# Exploring a nanobody interface with a DUF4258 protein

The target was a DUF4258 domain-containing protein from Bacteroidota, possibly a single domain of it.

Target sequence: MLFEYSNHCLEQMHVRNISKQIIDSVMNKPDSIIYEKNKQQIYQKVTGQYLYRVFVNANRIPTLIKTVYKTSKISKYKTL

Starting nanobody (VHH): EVQLVESGGGLVQAGGSLRLSCVASGILANLNFMAWYRQPPGNERDWVATIIEDSTSYADSVKGRFTVSRDNAKNTLYLQMNSLEPEDTATYYCWDIWNDIWGQGTLVTVSS

Here is the predicted structure of the unmutated complex.
């Protein structure tokens, strides 16, 4: 899947220690995708002790990754 | 449509403090995905702080001095700036990451 990183996303990846490999894994093999208004989407995947949440704008071609963070509060975001 | 209005900027002496406010309005306003940026005179916008839900992050240059927070009841994002230095002089902008909306900015001038 082709996508671009926003400058903000790159800064968040740096300060949060999130690699491009993790982002690629989340984008290509997500555990779940939350679909929001205006083609905004949240790709989610549990890797290790963290849930990674990748926030994208699918109105753009290629898809723009707007930001990312990780959380240990996995049960808060479980898909049921 | 989301609108953001920053306030609280002004002239302050080095070592001083200011609290910036960013009031959000509009049906799509969402304070869960917000950031502060600043643009020093004659320079590009630099990232300052980000709040995504309960997670915060800060640029190294402001870590320990600045605190981002929000009050959802007032639809307001805050930036508490302590121990200000002349290098903090800039126009400060809030950014709704989710909706890609910027405020118009508030000028902070820190004198030595």
């Amino acid at each position: 899947m082709l996508f671009e990183y926003s400058n903000h996303c790159l800064e968040q990846m740096h300060v949060r220690n999130i690699s491009k490999q993790i982002i690629d894994s989340v984008m290509n093999k997500p555990d779940s995708i939350i679909y929001e208004k205006n083609k905004q989407q949240i790709y989610q995947k549990v890797t290790g002790q963290y849930l990674y949440r990748v926030f994208v704008n699918a109105n753009r071609i290629p898809t723009l990754i707007k930001t990312v963070y990780k959380t240990s509060k996995i049960s808060k975001y479980k898909t049921l | 449509e989301v609108q953001l209005v920053e306030s609280g900027g002004g002239l302050v002496q080095a070592g001083g403090s200011l609290r910036l406010s960013c009031v959000a309005s509009g049906i799509l306003a969402n304070l869960n995905f917000m950031a502060w940026y600043r643009q020093p005179p004659g320079n590009e916008r630099d990232w300052v702080a980000t709040i995504i839900e309960d997670s915060t992050s800060y640029a190294d240059s402001v870590k320990g001095r600045f605190t981002v927070s929000r009050d959802n009841a007032k639809n307001t994002l805050y930036l508490q700036m302590n121990s200000l230095e002349p290098e903090d002089t800039a126009t400060y902008y809030c950014w709704d990451i989710w909706n890609d909306i910027w405020g118009q900015g508030t000028l902070v001038t820190v004198s030595s």

The site on the target combined helical residues, including His8, Gln12 and Arg16, with a strand surface bearing Phe55, Lys66, Thr67 and Tyr69. Numbering runs sequentially along each chain, without an antibody scheme. Each round made one mutation in the parent, the best binder so far. All structures and binding effects described here were predicted rather than measured.

## 1. Ser55→Glu

Ser55→Glu, in the binder's CDR2, moved predicted binding downward. Serine had hydrogen-bonded to target Arg16 and rested against Tyr69. Glutamate kept the tyrosine contact but bonded to target Thr71 instead, suggesting that its longer side chain carried the charge past the arginine.

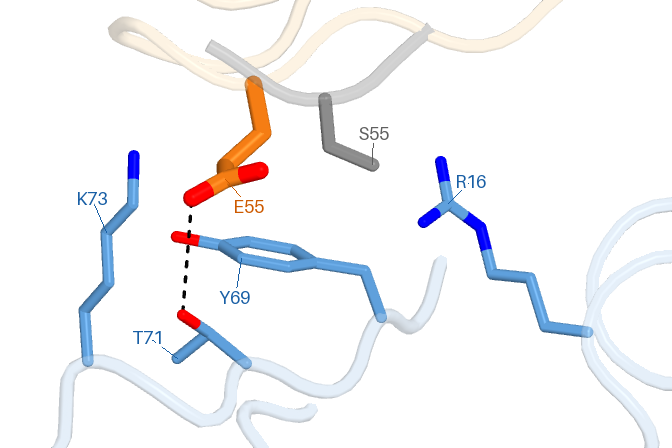
Ser55→Glu, with the old side chain gray, the new one orange, and target Arg16, Tyr69, Thr71 and Lys73 blue. Dashes in these pictures mark polar contacts in a single prediction; only those that persist from model to model count as bonds in the text.

## 2. Ser57→Asn

Modelled binding after Ser57→Asn, also in CDR2, was worse than the parent's. Asparagine traded serine's hydrogen bond to target Gln12 for contact with Arg16, and binder Trp98 lost its backbone hydrogen bond to target Lys66. Staying polar was apparently not enough.

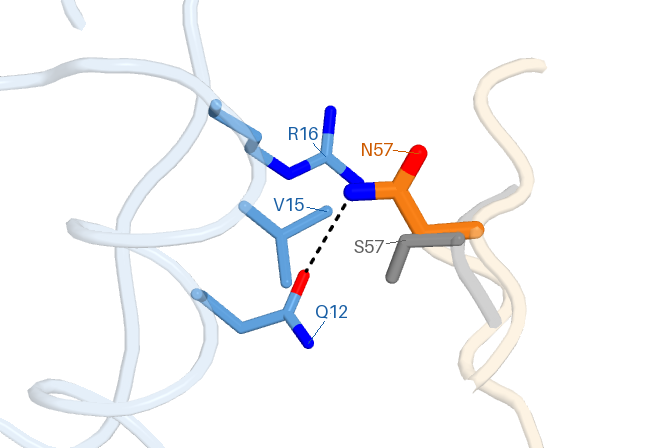
Ser57→Asn beside target Gln12, Val15 and Arg16.

## 3. Ala35→Tyr

Taking on Ala35→Tyr in CDR1 brought a large predicted loss of binding. Alanine had only grazed target His8. The mutant could not be placed reliably on the target, so its contacts were unknown; the bulky ring may have lacked room.

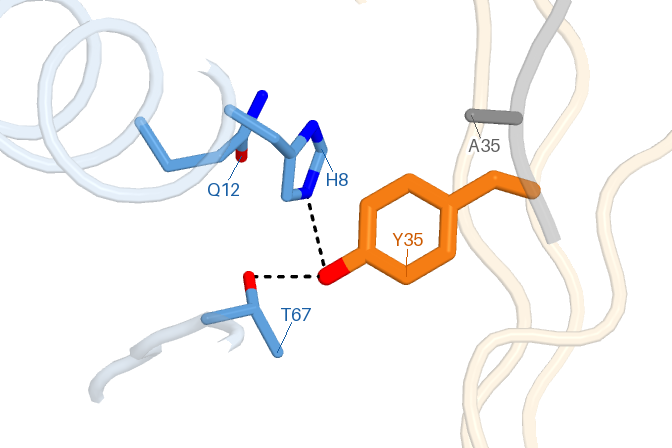
Ala35→Tyr beside target His8, Gln12 and Thr67.

## 4. Ser55→Tyr

Computationally, the binder carrying Ser55→Tyr bound less favorably than the parent. Tyrosine preserved serine's contacts and added packing against target Arg16. Elsewhere, binder Tyr37 gained hydrogen bonds, but binder Thr50 let go of target His8, and binder Trp47 of target Glu11. Accommodating the ring probably disturbed its neighbors.

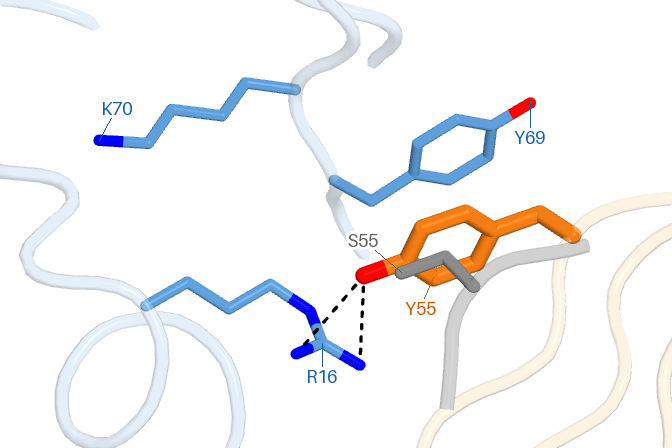
Ser55→Tyr beside target Arg16, Tyr69 and Lys70.

## 5. Ser55→Asp

Per the model, Ser55→Asp lowered affinity. Aspartate turned the hydrogen bond with target Arg16 into a salt bridge. Binder Thr50 lost its hydrogen bond to target His8, while binder Tyr37 gained one. The charge pair may not have repaid the cost of stripping water from a carboxylate.

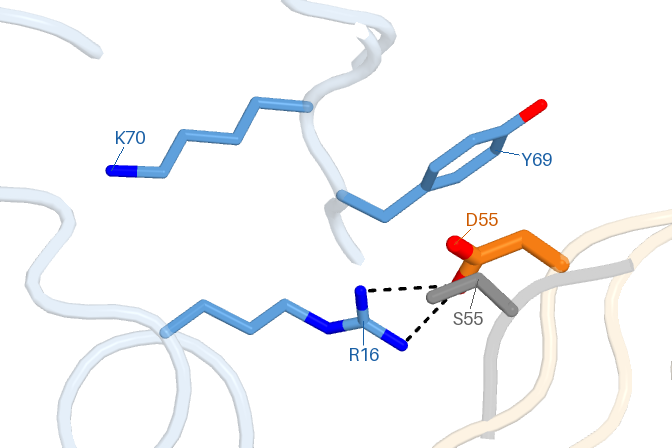
Ser55→Asp beside target Arg16, Tyr69 and Lys70.

## 6. Ser57→Leu

With Ser57→Leu, predicted binding went down. Leucine lay against target Val15 and Arg16 but could not hydrogen-bond to Gln12. As with asparagine, binder Trp98 also lost its backbone bond to target Lys66. Both results suggested that serine's bond was worth more than added packing.

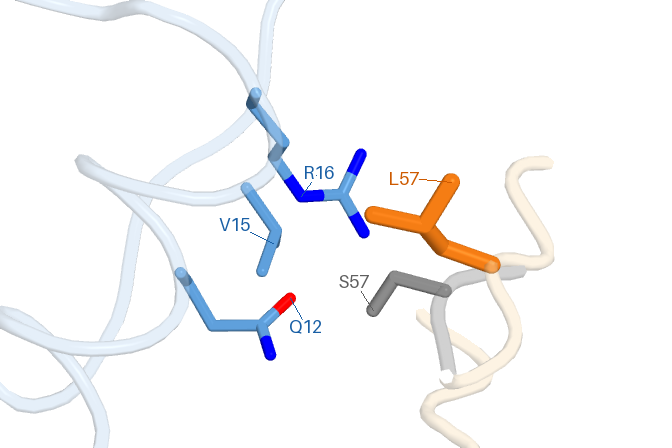
Ser57→Leu beside target Gln12, Val15 and Arg16.

## 7. Ser55→Thr

Computed binding after Ser55→Thr was far worse than the parent's. Threonine retained a hydroxyl like the one that had engaged target Arg16, yet no dependable pose emerged. Branching next to the backbone may have fitted poorly, though there were no contacts to confirm this.

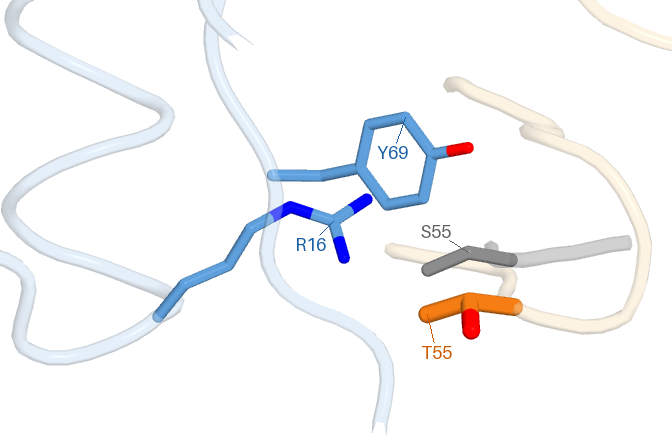
Ser55→Thr beside target Arg16 and Tyr69.

## 8. Ile97→Trp

Introducing Ile97→Trp in CDR3 improved predicted binding, and this design became the parent. Tryptophan kept isoleucine's packing against target His8 and Thr67 and its backbone bond to Lys66, while also reaching target Phe55. Binder Trp98 shifted its packing from target Glu36 to Val56 and Lys66. The broad indole ring probably filled the space between helix and strands better.

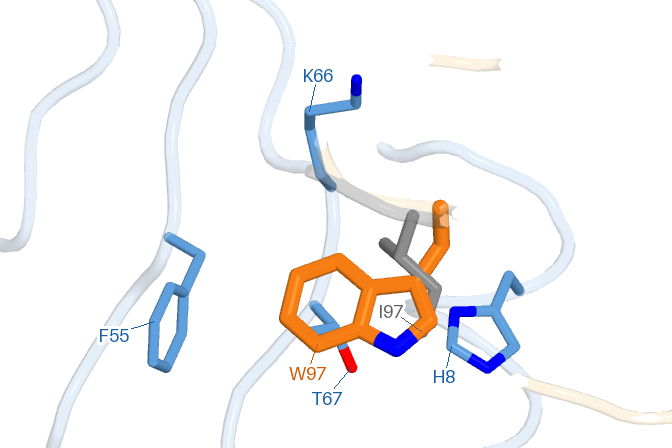
Ile97→Trp beside target His8, Phe55, Lys66 and Thr67.

## 9. Phe33→Asn

Computationally, the binder carrying Phe33→Asn in CDR1 bound far more favorably than the parent, and the mutation was carried forward alongside Trp97. Phenylalanine had leaned on target Phe55, whereas asparagine made no lasting target contact. However, binder Glu53 gained packing against target Tyr69, and binder Asn99 a hydrogen bond to target Gln40. With Trp97 already reaching target Phe55, removing a second ring may have relieved crowding.

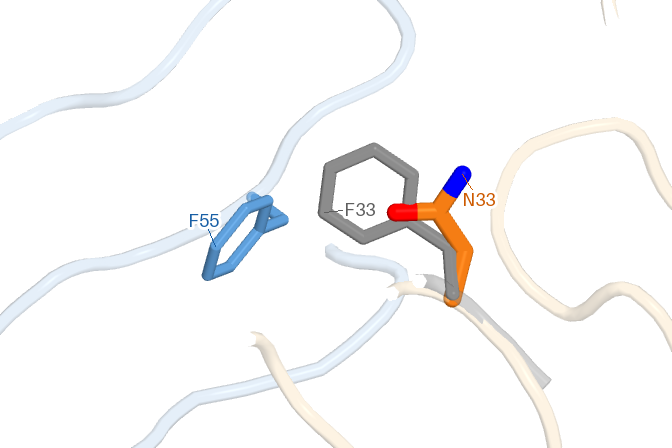
Phe33→Asn beside target Phe55.

## 10. Ile52→Gln

According to the model, Ile52→Gln in CDR2 sharply lowered affinity. Isoleucine had nestled against target Phe55, Thr67 and Tyr69, while the mutant yielded no trustworthy pose. A polar amide was probably ill suited to this largely hydrophobic patch.

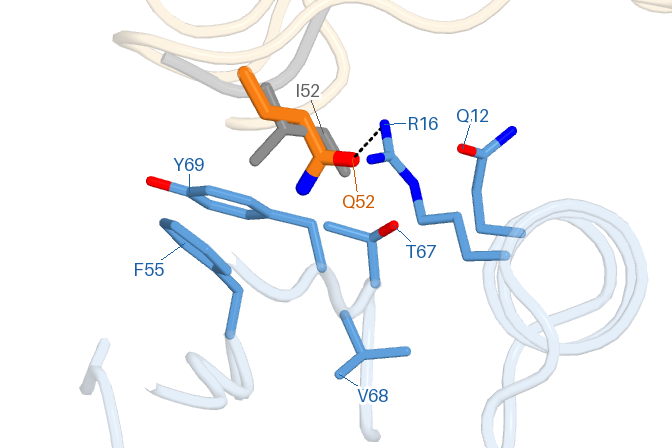
Ile52→Gln with target residues including Phe55, Thr67 and Tyr69.

## 11. Trp97→Tyr

Trp97→Tyr sent predicted binding steeply downward. Tyrosine held on to target His8, Thr67 and Lys66 but missed Phe55. Among other shifts, binder Asp54 lost a salt bridge to target Lys73. A single ring seemed unable to cover the same surface as the indole.

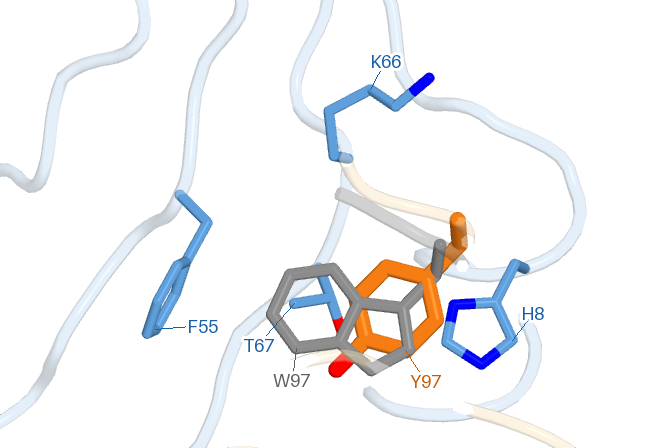
Trp97→Tyr beside target His8, Phe55, Lys66 and Thr67.

## 12. Trp97→Ile

Expected binding after the reversion Trp97→Ile was worse than the parent's. Isoleucine touched target His8, Lys66 and Thr67, but lost the backbone bond and the contact with target Phe55. Binder Asn33 now met that phenylalanine, perhaps compensating in part. Tryptophan thus remained preferable with Asn33 present.

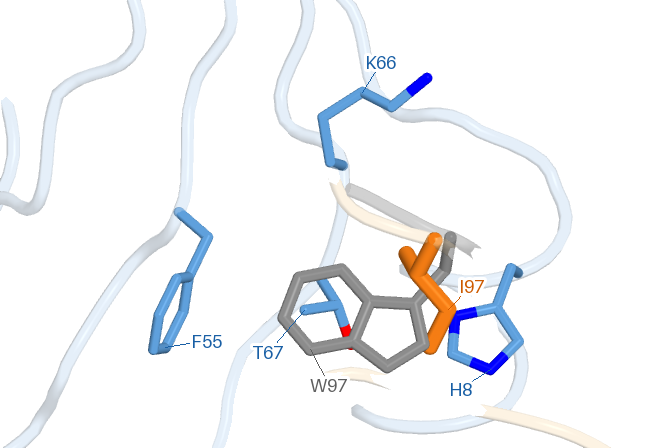
Trp97→Ile beside target His8, Phe55, Lys66 and Thr67.

## 13. Trp97→His

Giving the binder Trp97→His resulted in a large loss of modelled binding. Histidine still met target His8 and Thr67, but gave up both Phe55 and the backbone bond to Lys66. Its smaller, more polar ring probably offered too little packing surface.

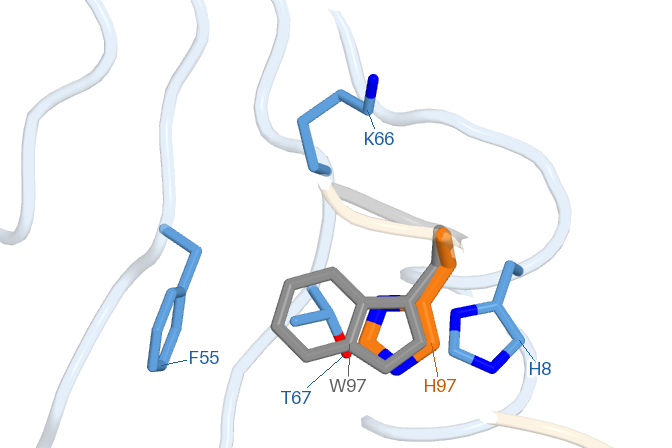
Trp97→His beside target His8, Phe55, Lys66 and Thr67.

## 14. Ser55→Trp

In the calculations, the binder with Ser55→Trp bound less well than the parent. Tryptophan lay against target Arg16 and Tyr69 without serine's hydrogen bond. Despite some gains elsewhere, binder Thr50 lost its bond to target His8 and its packing against Gln12. Extra bulk here again appeared to unsettle nearby contacts.

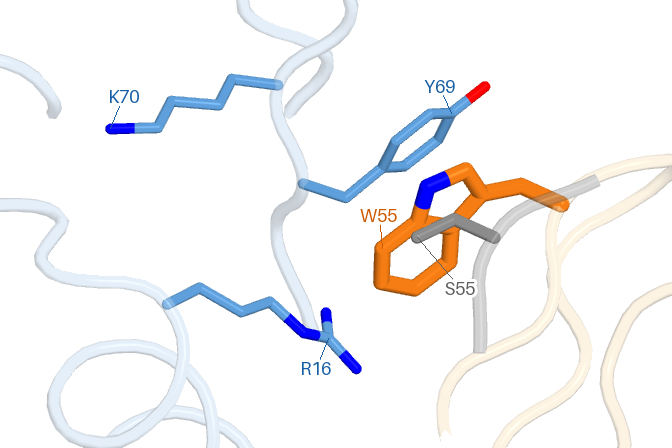
Ser55→Trp beside target Arg16, Tyr69 and Lys70.

## 15. Asp100→Asn

The model indicated that Asp100→Asn in CDR3 greatly lowered affinity. Both residues merely brushed target Lys66, although binder Asn99 lost its hydrogen bond to target Gln40. These contacts hardly explained so large a drop. The negative charge may have attracted the lysine from a distance or helped shape the loop.

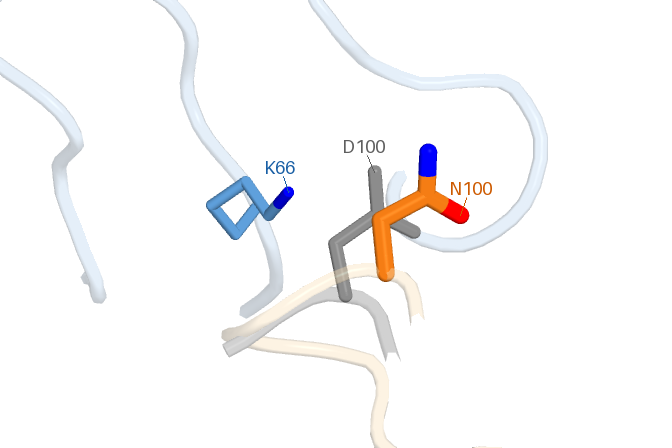
Asp100→Asn beside target Lys66.

## 16. Trp97→Leu

With Trp97→Leu, predicted binding fell a long way. Leucine retained target Thr67 and the backbone bond to Lys66 but reached neither His8 nor Phe55. The links from binder Asp54 to target Lys73 and binder Asn99 to target Gln40 also disappeared. Hydrophobicity alone seemed insufficient.

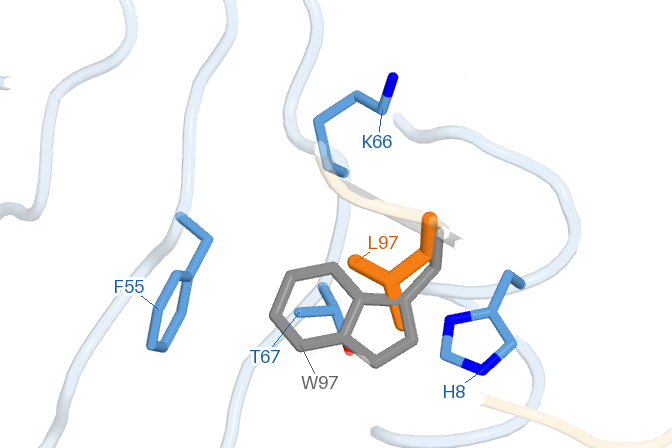
Trp97→Leu beside target His8, Phe55, Lys66 and Thr67.

## 17. Trp97→Phe

Modelled binding after Trp97→Phe was much worse than the parent's. Phenylalanine kept target His8, Thr67 and Lys66 but fell short of Phe55, and binder Asp54 and Asn99 lost the same links as with leucine. Only tryptophan had reached target Phe55 from this position, suggesting that its size and shape mattered beyond aromaticity.

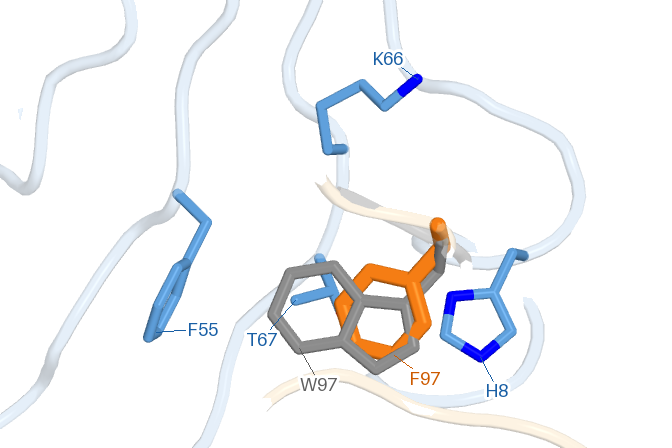
Trp97→Phe beside target His8, Phe55, Lys66 and Thr67.

## The resulting design

The best design carried Ile97→Trp + Phe33→Asn. Its predicted binding was far better than the starting nanobody's, and its interface was modelled with confidence.

Final sequence: EVQLVESGGGLVQAGGSLRLSCVASGILANLNNMAWYRQPPGNERDWVATIIEDSTSYADSVKGRFTVSRDNAKNTLYLQMNSLEPEDTATYYCWDWWNDIWGQGTLVTVSS

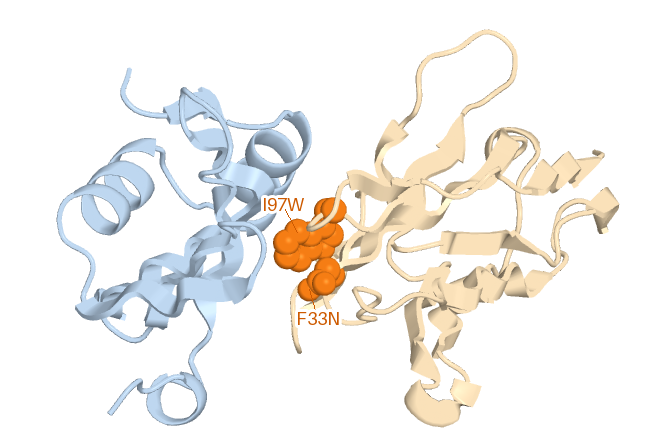
The whole final complex, with the target pale blue, the binder pale orange, and binder Asn33 and Trp97 as orange spheres.

## What this target wants from a binder

The predictions favored a hydrophobic center, with binder Trp97 spanning target His8, Phe55 and Thr67, and binder Ile52 against target Phe55, Thr67 and Tyr69. Around it, they preferred small serines at binder positions 55 and 57, hydrogen-bonded to target Arg16 and Gln12. They also preferred negatively charged aspartate at binder position 100 and, alongside Trp97, asparagine over phenylalanine at 33.

Other modelled contacts were never tested by mutation. Binder Tyr37, Trp47, Trp95 and Trp98 supplied aromatic packing, and Thr50 and Asn99 hydrogen bonds. Binder Glu53 paired with target Arg53, and binder Asp54 with target Lys73 and Lys76.

On the binder, the predictions argued against enlarging either serine, placing a bulky ring at 35, making 52 polar, shrinking 97 or neutralizing 100, even where a substitution looked conservative or added a contact.